Mutating a nanobody against a phage tail assembly chaperone

A phenylalanine presents its aromatic ring from a helix of the target, a phage tail assembly chaperone from an unclassified Alcaligenes. The site also takes in neighboring helical residues, the start of the chain and a loop near its other end. All structures and outcomes here come from computer prediction, and none has been tested at the bench.

Target sequence: MRHDNLIYVLLKKYPAAVHGQDFWVGHPINRTTGEQSGAPFIMDWRLENTSMPTSEDIADLWQQYGEEALAYEFSTNARAQRDALLLELDSIVNNPLRFTSFEAVEQSSLAEYRQALLDVPQQAGFPNAIDWPKKPECIARA

Starting nanobody: DVQLQESGGGLVQAGGSLRLSCAASGSLDDMAMVGWWRQAPGKEREFVARILEGGSTKLADSVKGRFTISIDSAENTLALQMNRLKPEDTAVYYCFANDGKQYWGQGTQVTVSS

Computed backbone of the complex, before any changes:
Amino acid sequence: MRHDNLIYVLLKKYPAAVHGQDFWVGHPINRTTGEQSGAPFIMDWRLENTSMPTSEDIADLWQQYGEEALAYEFSTNARAQRDALLLELDSIVNNPLRFTSFEAVEQSSLAEYRQALLDVPQQAGFPNAIDWPKKPECIARA
Amino acid sequence: DVQLQESGGGLVQAGGSLRLSCAASGSLDDMAMVGWWRQAPGKEREFVARILEGGSTKLADSVKGRFTISIDSAENTLALQMNRLKPEDTAVYYCFANDGKQYWGQGTQVTVSS
Repeated sequence: MRHDNLIYVLLKKYPAAVHGQDFWVGHPINRTTGEQSGAPFIMDWRLENTSMPTSEDIADLWQQYGEEALAYEFSTNARAQRDALLLELDSIVNNPLRFTSFEAVEQSSLAEYRQALLDVPQQAGFPNAIDWPKKPECIARA
Repeated sequence: DVQLQESGGGLVQAGGSLRLSCAASGSLDDMAMVGWWRQAPGKEREFVARILEGGSTKLADSVKGRFTISIDSAENTLALQMNRLKPEDTAVYYCFANDGKQYWGQGTQVTVSS
């Protein structure tokens, strides 16, 4: 479970709550990498009419909402990655001098790649398992 | 980066069994999701089975009751037990893991002859 996954499942049960006002989530960090090194936890709980969820309550929320929480995280990350790849591609294909320097077959590969990136959210495996389009080799020469 | 390597594919007669295995260079128990997808020639990649963090399993309707997915934590391997195989199970089977990043194996061929 990631930090944002815990926030997500808590907000499914407490939709009026606000992270950073009504409750706070923390996570342990690997001091060498700066990455999350263990399960997230509730640092503070200020909802007046509700007891702080226990570890068992969090496990039950994960059982109920975990697939949805992961799908939300994976969709958000996938759209960000696709948008970054589109930005890189468009810096090349929106420059007429760069684009016209490619062979006709390379221009077609770039167009197909761009369309495949746009179509990522329509894949059957989206967002859990994505078939990322292969970046054309000619991009490395640009 | 986590590397995934499938094994156990091959040729089998209809009604037979195979056990696929996937070795991982990183801990499978730390993954948000691990599973198997398959792709037949001329078809889109399709879901077979997955395990979520916490142990919840899901199988595609087409394989329920015939396939079983499991993790061997001691060996750090993901397994797919395939029983009562049908010709329509013929595909390349891919090991899959996701920890916020997506990891795929190279695939292993399963061929079921009638």

Numbering is sequential along each chain and follows no antibody scheme. The phenylalanine is target Phe74, and the nanobody begins with Asn98, in its third binding loop (CDR3), against it. Every mutation is on the nanobody and is made on the running best, initially the starting design.

Round 1 changes Phe96 to Tyr, Asn98 to Glu and Gly100 to Pro, all in CDR3, and computed binding goes down sharply. Phe96 had rested on target Asn128 and Ala129, while Asn98 touched Phe74 and hydrogen bonded to the Asn128 backbone. The variant cannot be placed reliably. Glutamate's side chain cannot donate a hydrogen bond and proline restricts a loop, so either may contribute.

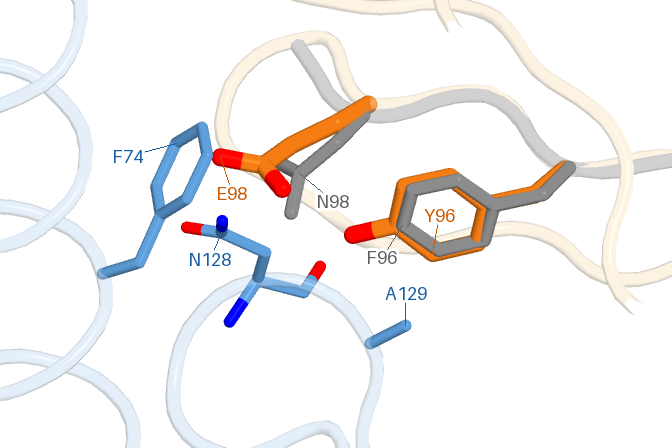
Asn98 to Glu and Phe96 to Tyr overlaid on the earlier pose, with old side chains gray, new ones orange, and target Phe74, Asn128 and Ala129 blue. The close-ups each come from a single predicted structure, whose polar contacts are dashed; the description keeps to bonds found in a majority of the models.

Round 2 takes Ala32 to Ser in CDR1, with Leu52 to Pro and Ser56 to Thr in CDR2, and is computed to be unfavorable. Position 32 moves from target Leu70 to Phe74, which nanobody Met33 also meets. Proline gives up leucine's packing against target Glu67, and position 56 still only grazes Gln63. Nanobody Asn98 loses its hydrogen bond too, a possible part of the cost.

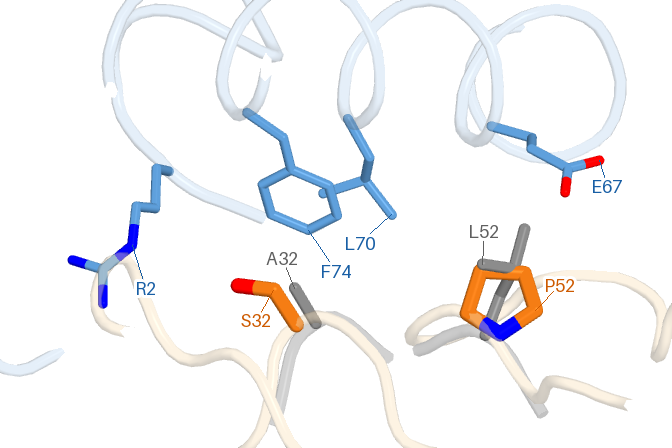
Ala32 to Ser and Leu52 to Pro, with target Arg2, Glu67, Leu70 and Phe74.

Round 3, Ala32 to Gly, Phe96 to Leu and Asn98 to Asp, is expected to hurt badly. No dependable pose emerges. The smaller residues may leave target Leu70 and Ala129 less covered, and aspartate lacks the amide that bonded to the target's Asn128 backbone.

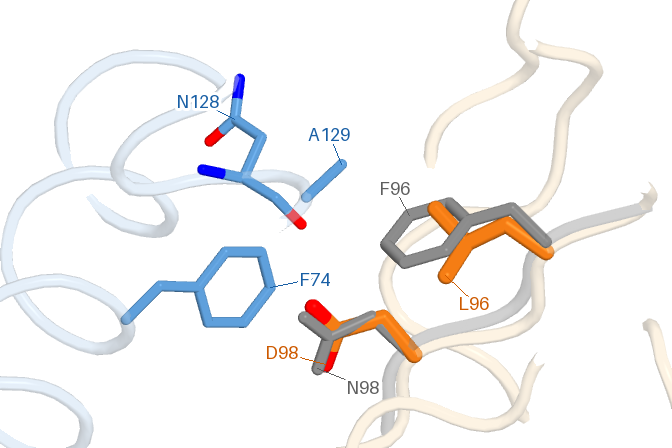
Phe96 to Leu and Asn98 to Asp on the earlier pose, beside target Phe74, Asn128 and Ala129.

In round 4, Ala32 to Phe, Leu52 to Trp and Asp99 to Tyr send computed binding far down. The original residues lay against target Leu70, against Glu67 and loosely near Arg2, respectively. A new aromatic ring in every binding loop may be too much bulk, though the pose is too uncertain to tell.

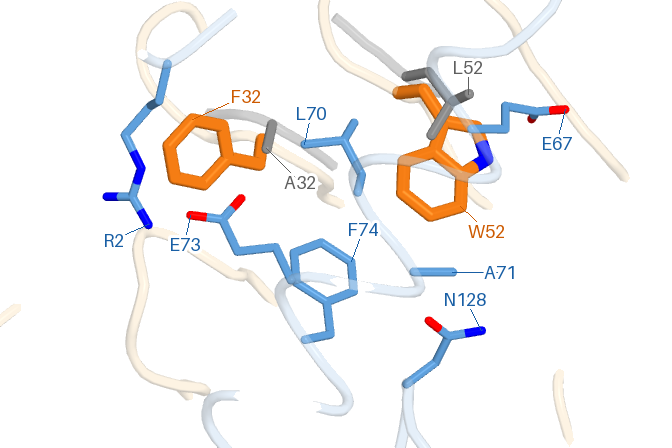
Leu52 to Trp and Ala32 to Phe amid target residues including Glu67, Leu70 and Phe74.

Round 5 combines Ser56 to Gly, Phe96 to Tyr and Gly100 to Leu, and computed binding goes down. Tyr96 only skims target Phe74 and Asn128, and Leu100 finds little to touch. The nanobody shifts, gaining contacts that include a Gly56 backbone hydrogen bond to target Gln63. However, Met33's packing and Asn98's hydrogen bond at target Asn128 disappear, which may outweigh the gains.

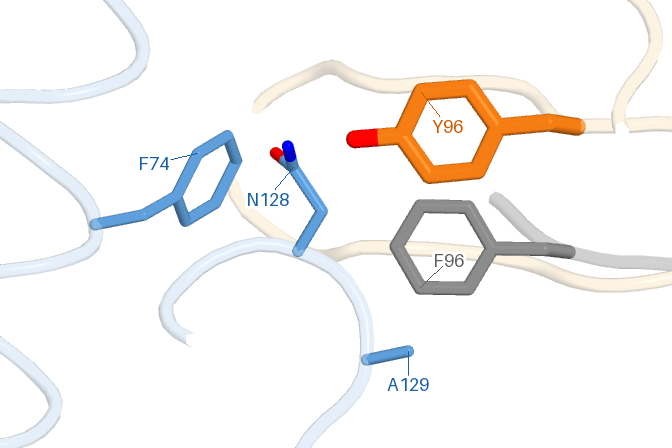
Phe96 to Tyr, with target Phe74, Asn128 and Ala129.

Round 6 brings Arg50 to Gly, Asn98 to Met and Gln102 to Leu, a set computed to be strongly unfavorable. Arg50, in CDR2, had formed a salt bridge with target Glu67, while Asn98 and Gln102 hydrogen bonded to the target backbone at Asn128 and Ile130. The replacements lack those polar groups, plausibly why no convincing complex forms.

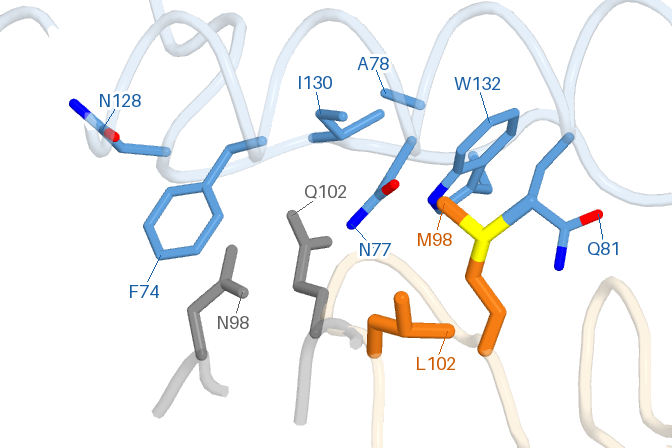
Gln102 to Leu and Asn98 to Met near target residues including Phe74, Asn128 and Ile130.

Round 7 changes Met33 to Ala, Phe96 to Val and Asn98 to Arg, and computed binding goes up. Arg98 keeps the contact with target Phe74 and the bond to the Asn128 backbone, and now also lies along Asn128 and hydrogen bonds to its side chain. Ala33 and Val96 largely withdraw from the interface, perhaps making room for arginine, though the effects cannot be separated. Among other adjustments, nanobody Ala32 reaches target Trp62, and framework Trp37 trades target Gly125 for Asn128. This variant becomes the running best.

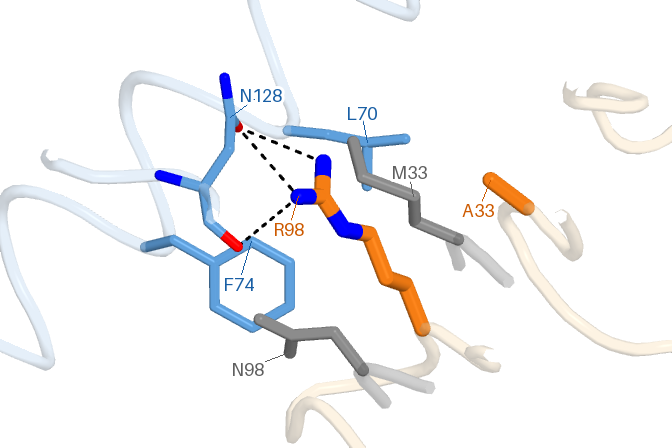
Asn98 to Arg and Met33 to Ala, with target Leu70, Phe74 and Asn128.

Arg50 to Asn, Asp99 to Gln and Gly100 to His, in round 8, are expected to hurt a great deal. Asn50 reduces the salt bridge with target Glu67 to a hydrogen bond. Asp99 pairs with target Arg2 in the running best, whereas Gln99 merely brushes it. His100 does settle against Arg2, but that seems a poor substitute for paired charges.

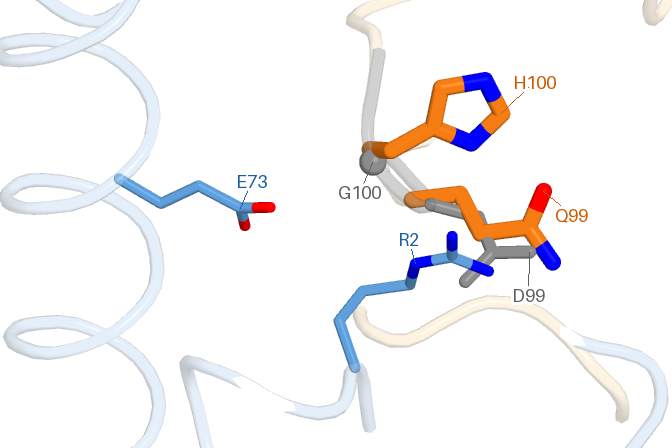
Gly100 to His and Asp99 to Gln, with target Arg2 and Glu73.

Round 9 pairs Glu53 to Ser with Gly100 to Trp, and computed binding drops steeply. The Glu53 side chain, in CDR2, had hydrogen bonded to the backbone of target Met1, while Gly100 sat lightly beside target Arg2, Glu73, Phe74 and Asn77. Serine may be too short and tryptophan too large, but there is no trustworthy pose to check.

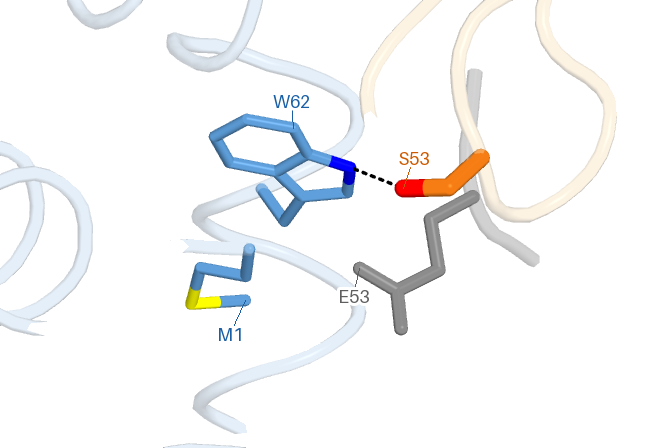
Glu53 to Ser, with target Met1 and Trp62.

Round 10, Arg50 to Lys and Gly100 to Ser, is computed to be highly unfavorable. The nanobody's placement becomes uncertain despite the modest chemical changes. Lysine keeps the charge but may not meet target Glu67 as arginine's forked end does, or CDR3 may depend on glycine's backbone freedom.

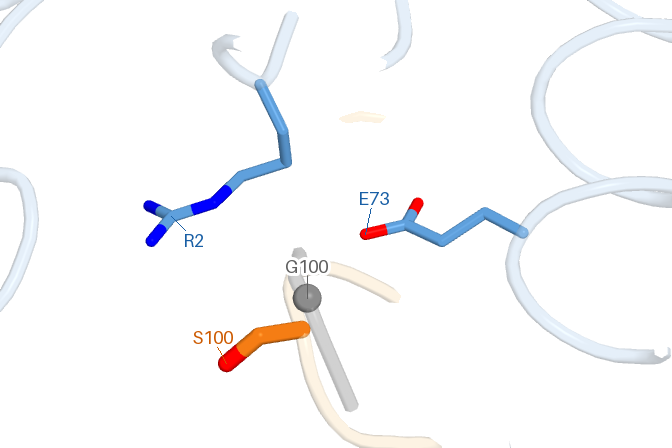
Gly100 to Ser, with target Arg2 and Glu73.

Round 11, Ser56 to Asn and Arg98 to Lys, is expected to help. Ser56 had packed against target Gln63 and hydrogen bonded to it, and Asn56 bonds to its backbone instead. Lys98 holds on to target Phe74 and the Asn128 side-chain bond, while shedding arginine's other Asn128 contacts. An unfavorable approach of framework Glu44 to target Asp131, both negative, also disappears, but the contacts do not clearly explain the gain. Both mutations join the running best.

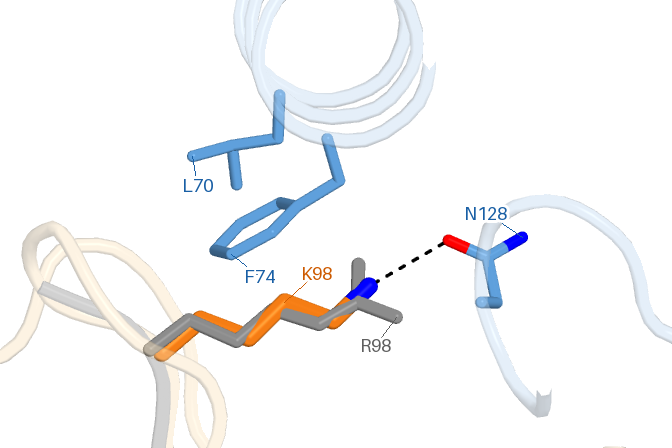
Arg98 to Lys, with target Leu70, Phe74 and Asn128.

With Leu52 to Ile, Glu53 to Asp and Asp99 to Asn in round 12, computed binding goes far down. No reliable pose remains. Isoleucine changes the shape that now rests on target Gly66, aspartate shortens the reach toward Met1, and asparagine removes the charge facing Arg2. Any of these could matter.

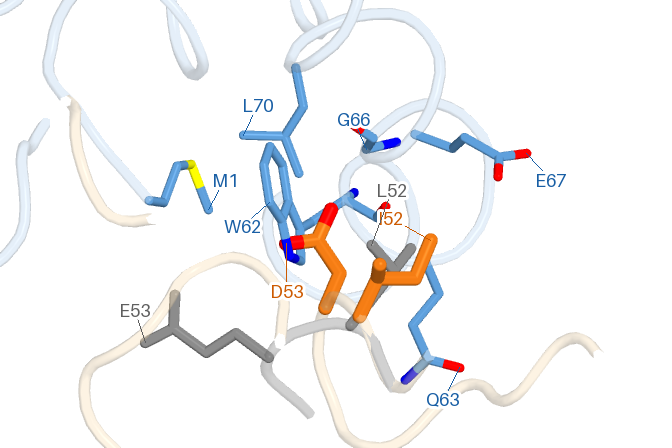
Glu53 to Asp and Leu52 to Ile on the earlier pose, near target residues including Met1, Trp62 and Gly66.

Round 13 takes Arg50 to Tyr and Asp99 to Phe, and is expected to hurt severely. Neutral rings cannot reproduce the salt bridges to target Glu67 and Arg2, a likely reason the variant finds no settled position.

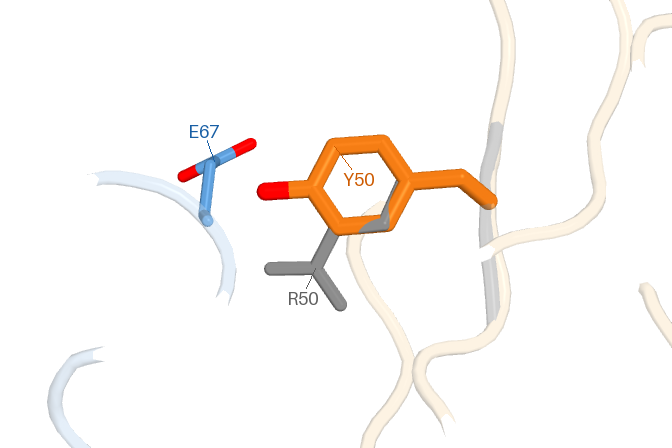
Arg50 to Tyr on the earlier pose, beside target Glu67.

In round 14, Arg50 to Gln, Glu53 to Ile and Asn56 to Ser are computed to be very unfavorable. Ile53 lies against target Trp62, and the backbones of Ile53 and Ser56 both hydrogen bond to the target. Yet Gln50 scarcely reaches target Glu67 and the bond to Met1 is gone, suggesting that added packing does not replace these polar links.

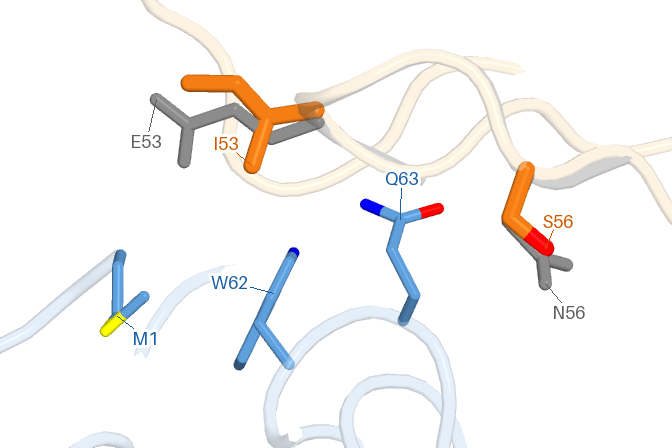
Glu53 to Ile and Asn56 to Ser, with target Met1, Trp62 and Gln63.

Round 15 changes Ala32 to Gly and Gly100 to Gln, and computed binding falls heavily. Glycine removes the methyl group that sat against target Trp62 and Leu70, while glutamine may crowd the space near Arg2 and Glu73. Without a credible pose, both explanations stay tentative.

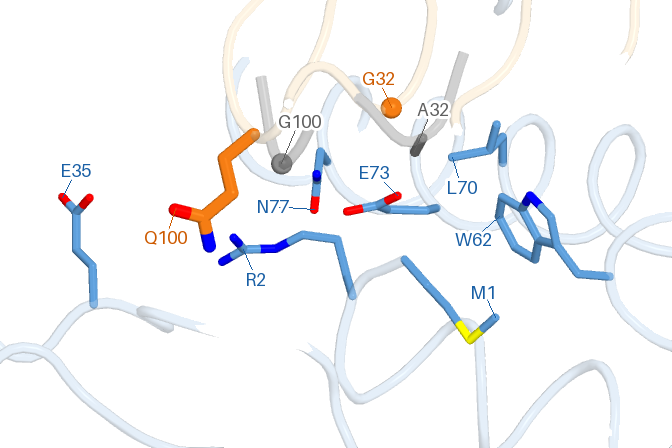
Gly100 to Gln and Ala32 to Gly among target residues including Arg2, Trp62, Leu70 and Glu73.

Round 16 combines Arg50 to Lys, Glu53 to Met and Asn56 to Leu, and is computed to be strongly unfavorable. These positions had made polar contacts with target Glu67, Met1 and Gln63. The variant cannot be placed with confidence, possibly because methionine and leucine cannot supply the former side-chain hydrogen bonds.

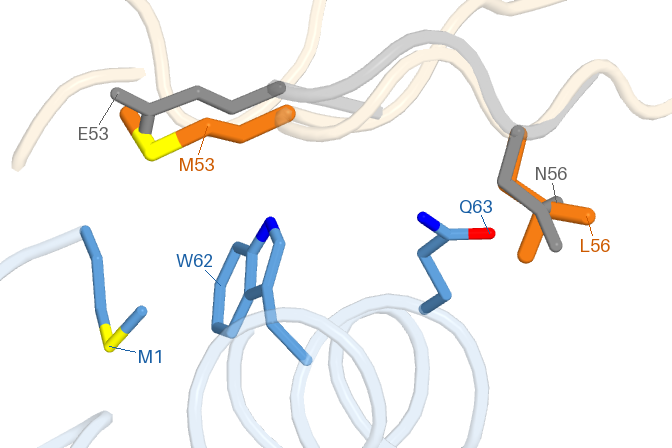
Asn56 to Leu and Glu53 to Met on the earlier pose, with target Met1, Trp62 and Gln63.

The best design overall comes from round 11 and differs from the start by Met33 to Ala, Ser56 to Asn, Phe96 to Val and Asn98 to Lys. Its computed binding is better than the starting design's, and its interface is predicted with moderate confidence.

Final nanobody: DVQLQESGGGLVQAGGSLRLSCAASGSLDDMAAVGWWRQAPGKEREFVARILEGGNTKLADSVKGRFTISIDSAENTLALQMNRLKPEDTAVYYCVAKDGKQYWGQGTQVTVSS

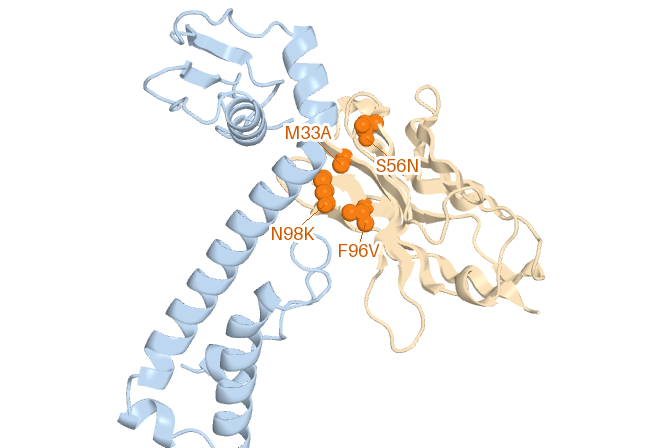
The final complex, with the target pale blue, the nanobody pale orange and side chains that differ from the start as orange spheres.

The predictions favor a long, positive side chain at nanobody position 98, able to lie against target Phe74 and hydrogen bond to Asn128, in the company of the smaller Ala33 and Val96. They also favor complementary charges: nanobody Arg50 and Lys58 pair with target Glu67, Asp99 with target Arg2, and framework Arg45 with target Asp131. Polar Glu53, Asn56 and Gln102 bond to the target backbone, Ala32 and Leu52 fit against its helical surface, and framework Trp37 and Trp104 cover its loop at Ala129.

The predictions disfavor variants that replace Arg50, Glu53 or Asp99, even with similar residues, as well as those that alter Ala32 or Leu52, put an acid at position 98 or give Gly100 a side chain. Every round changes several residues together, so these preferences are inferred from combinations and none is established for a single mutation.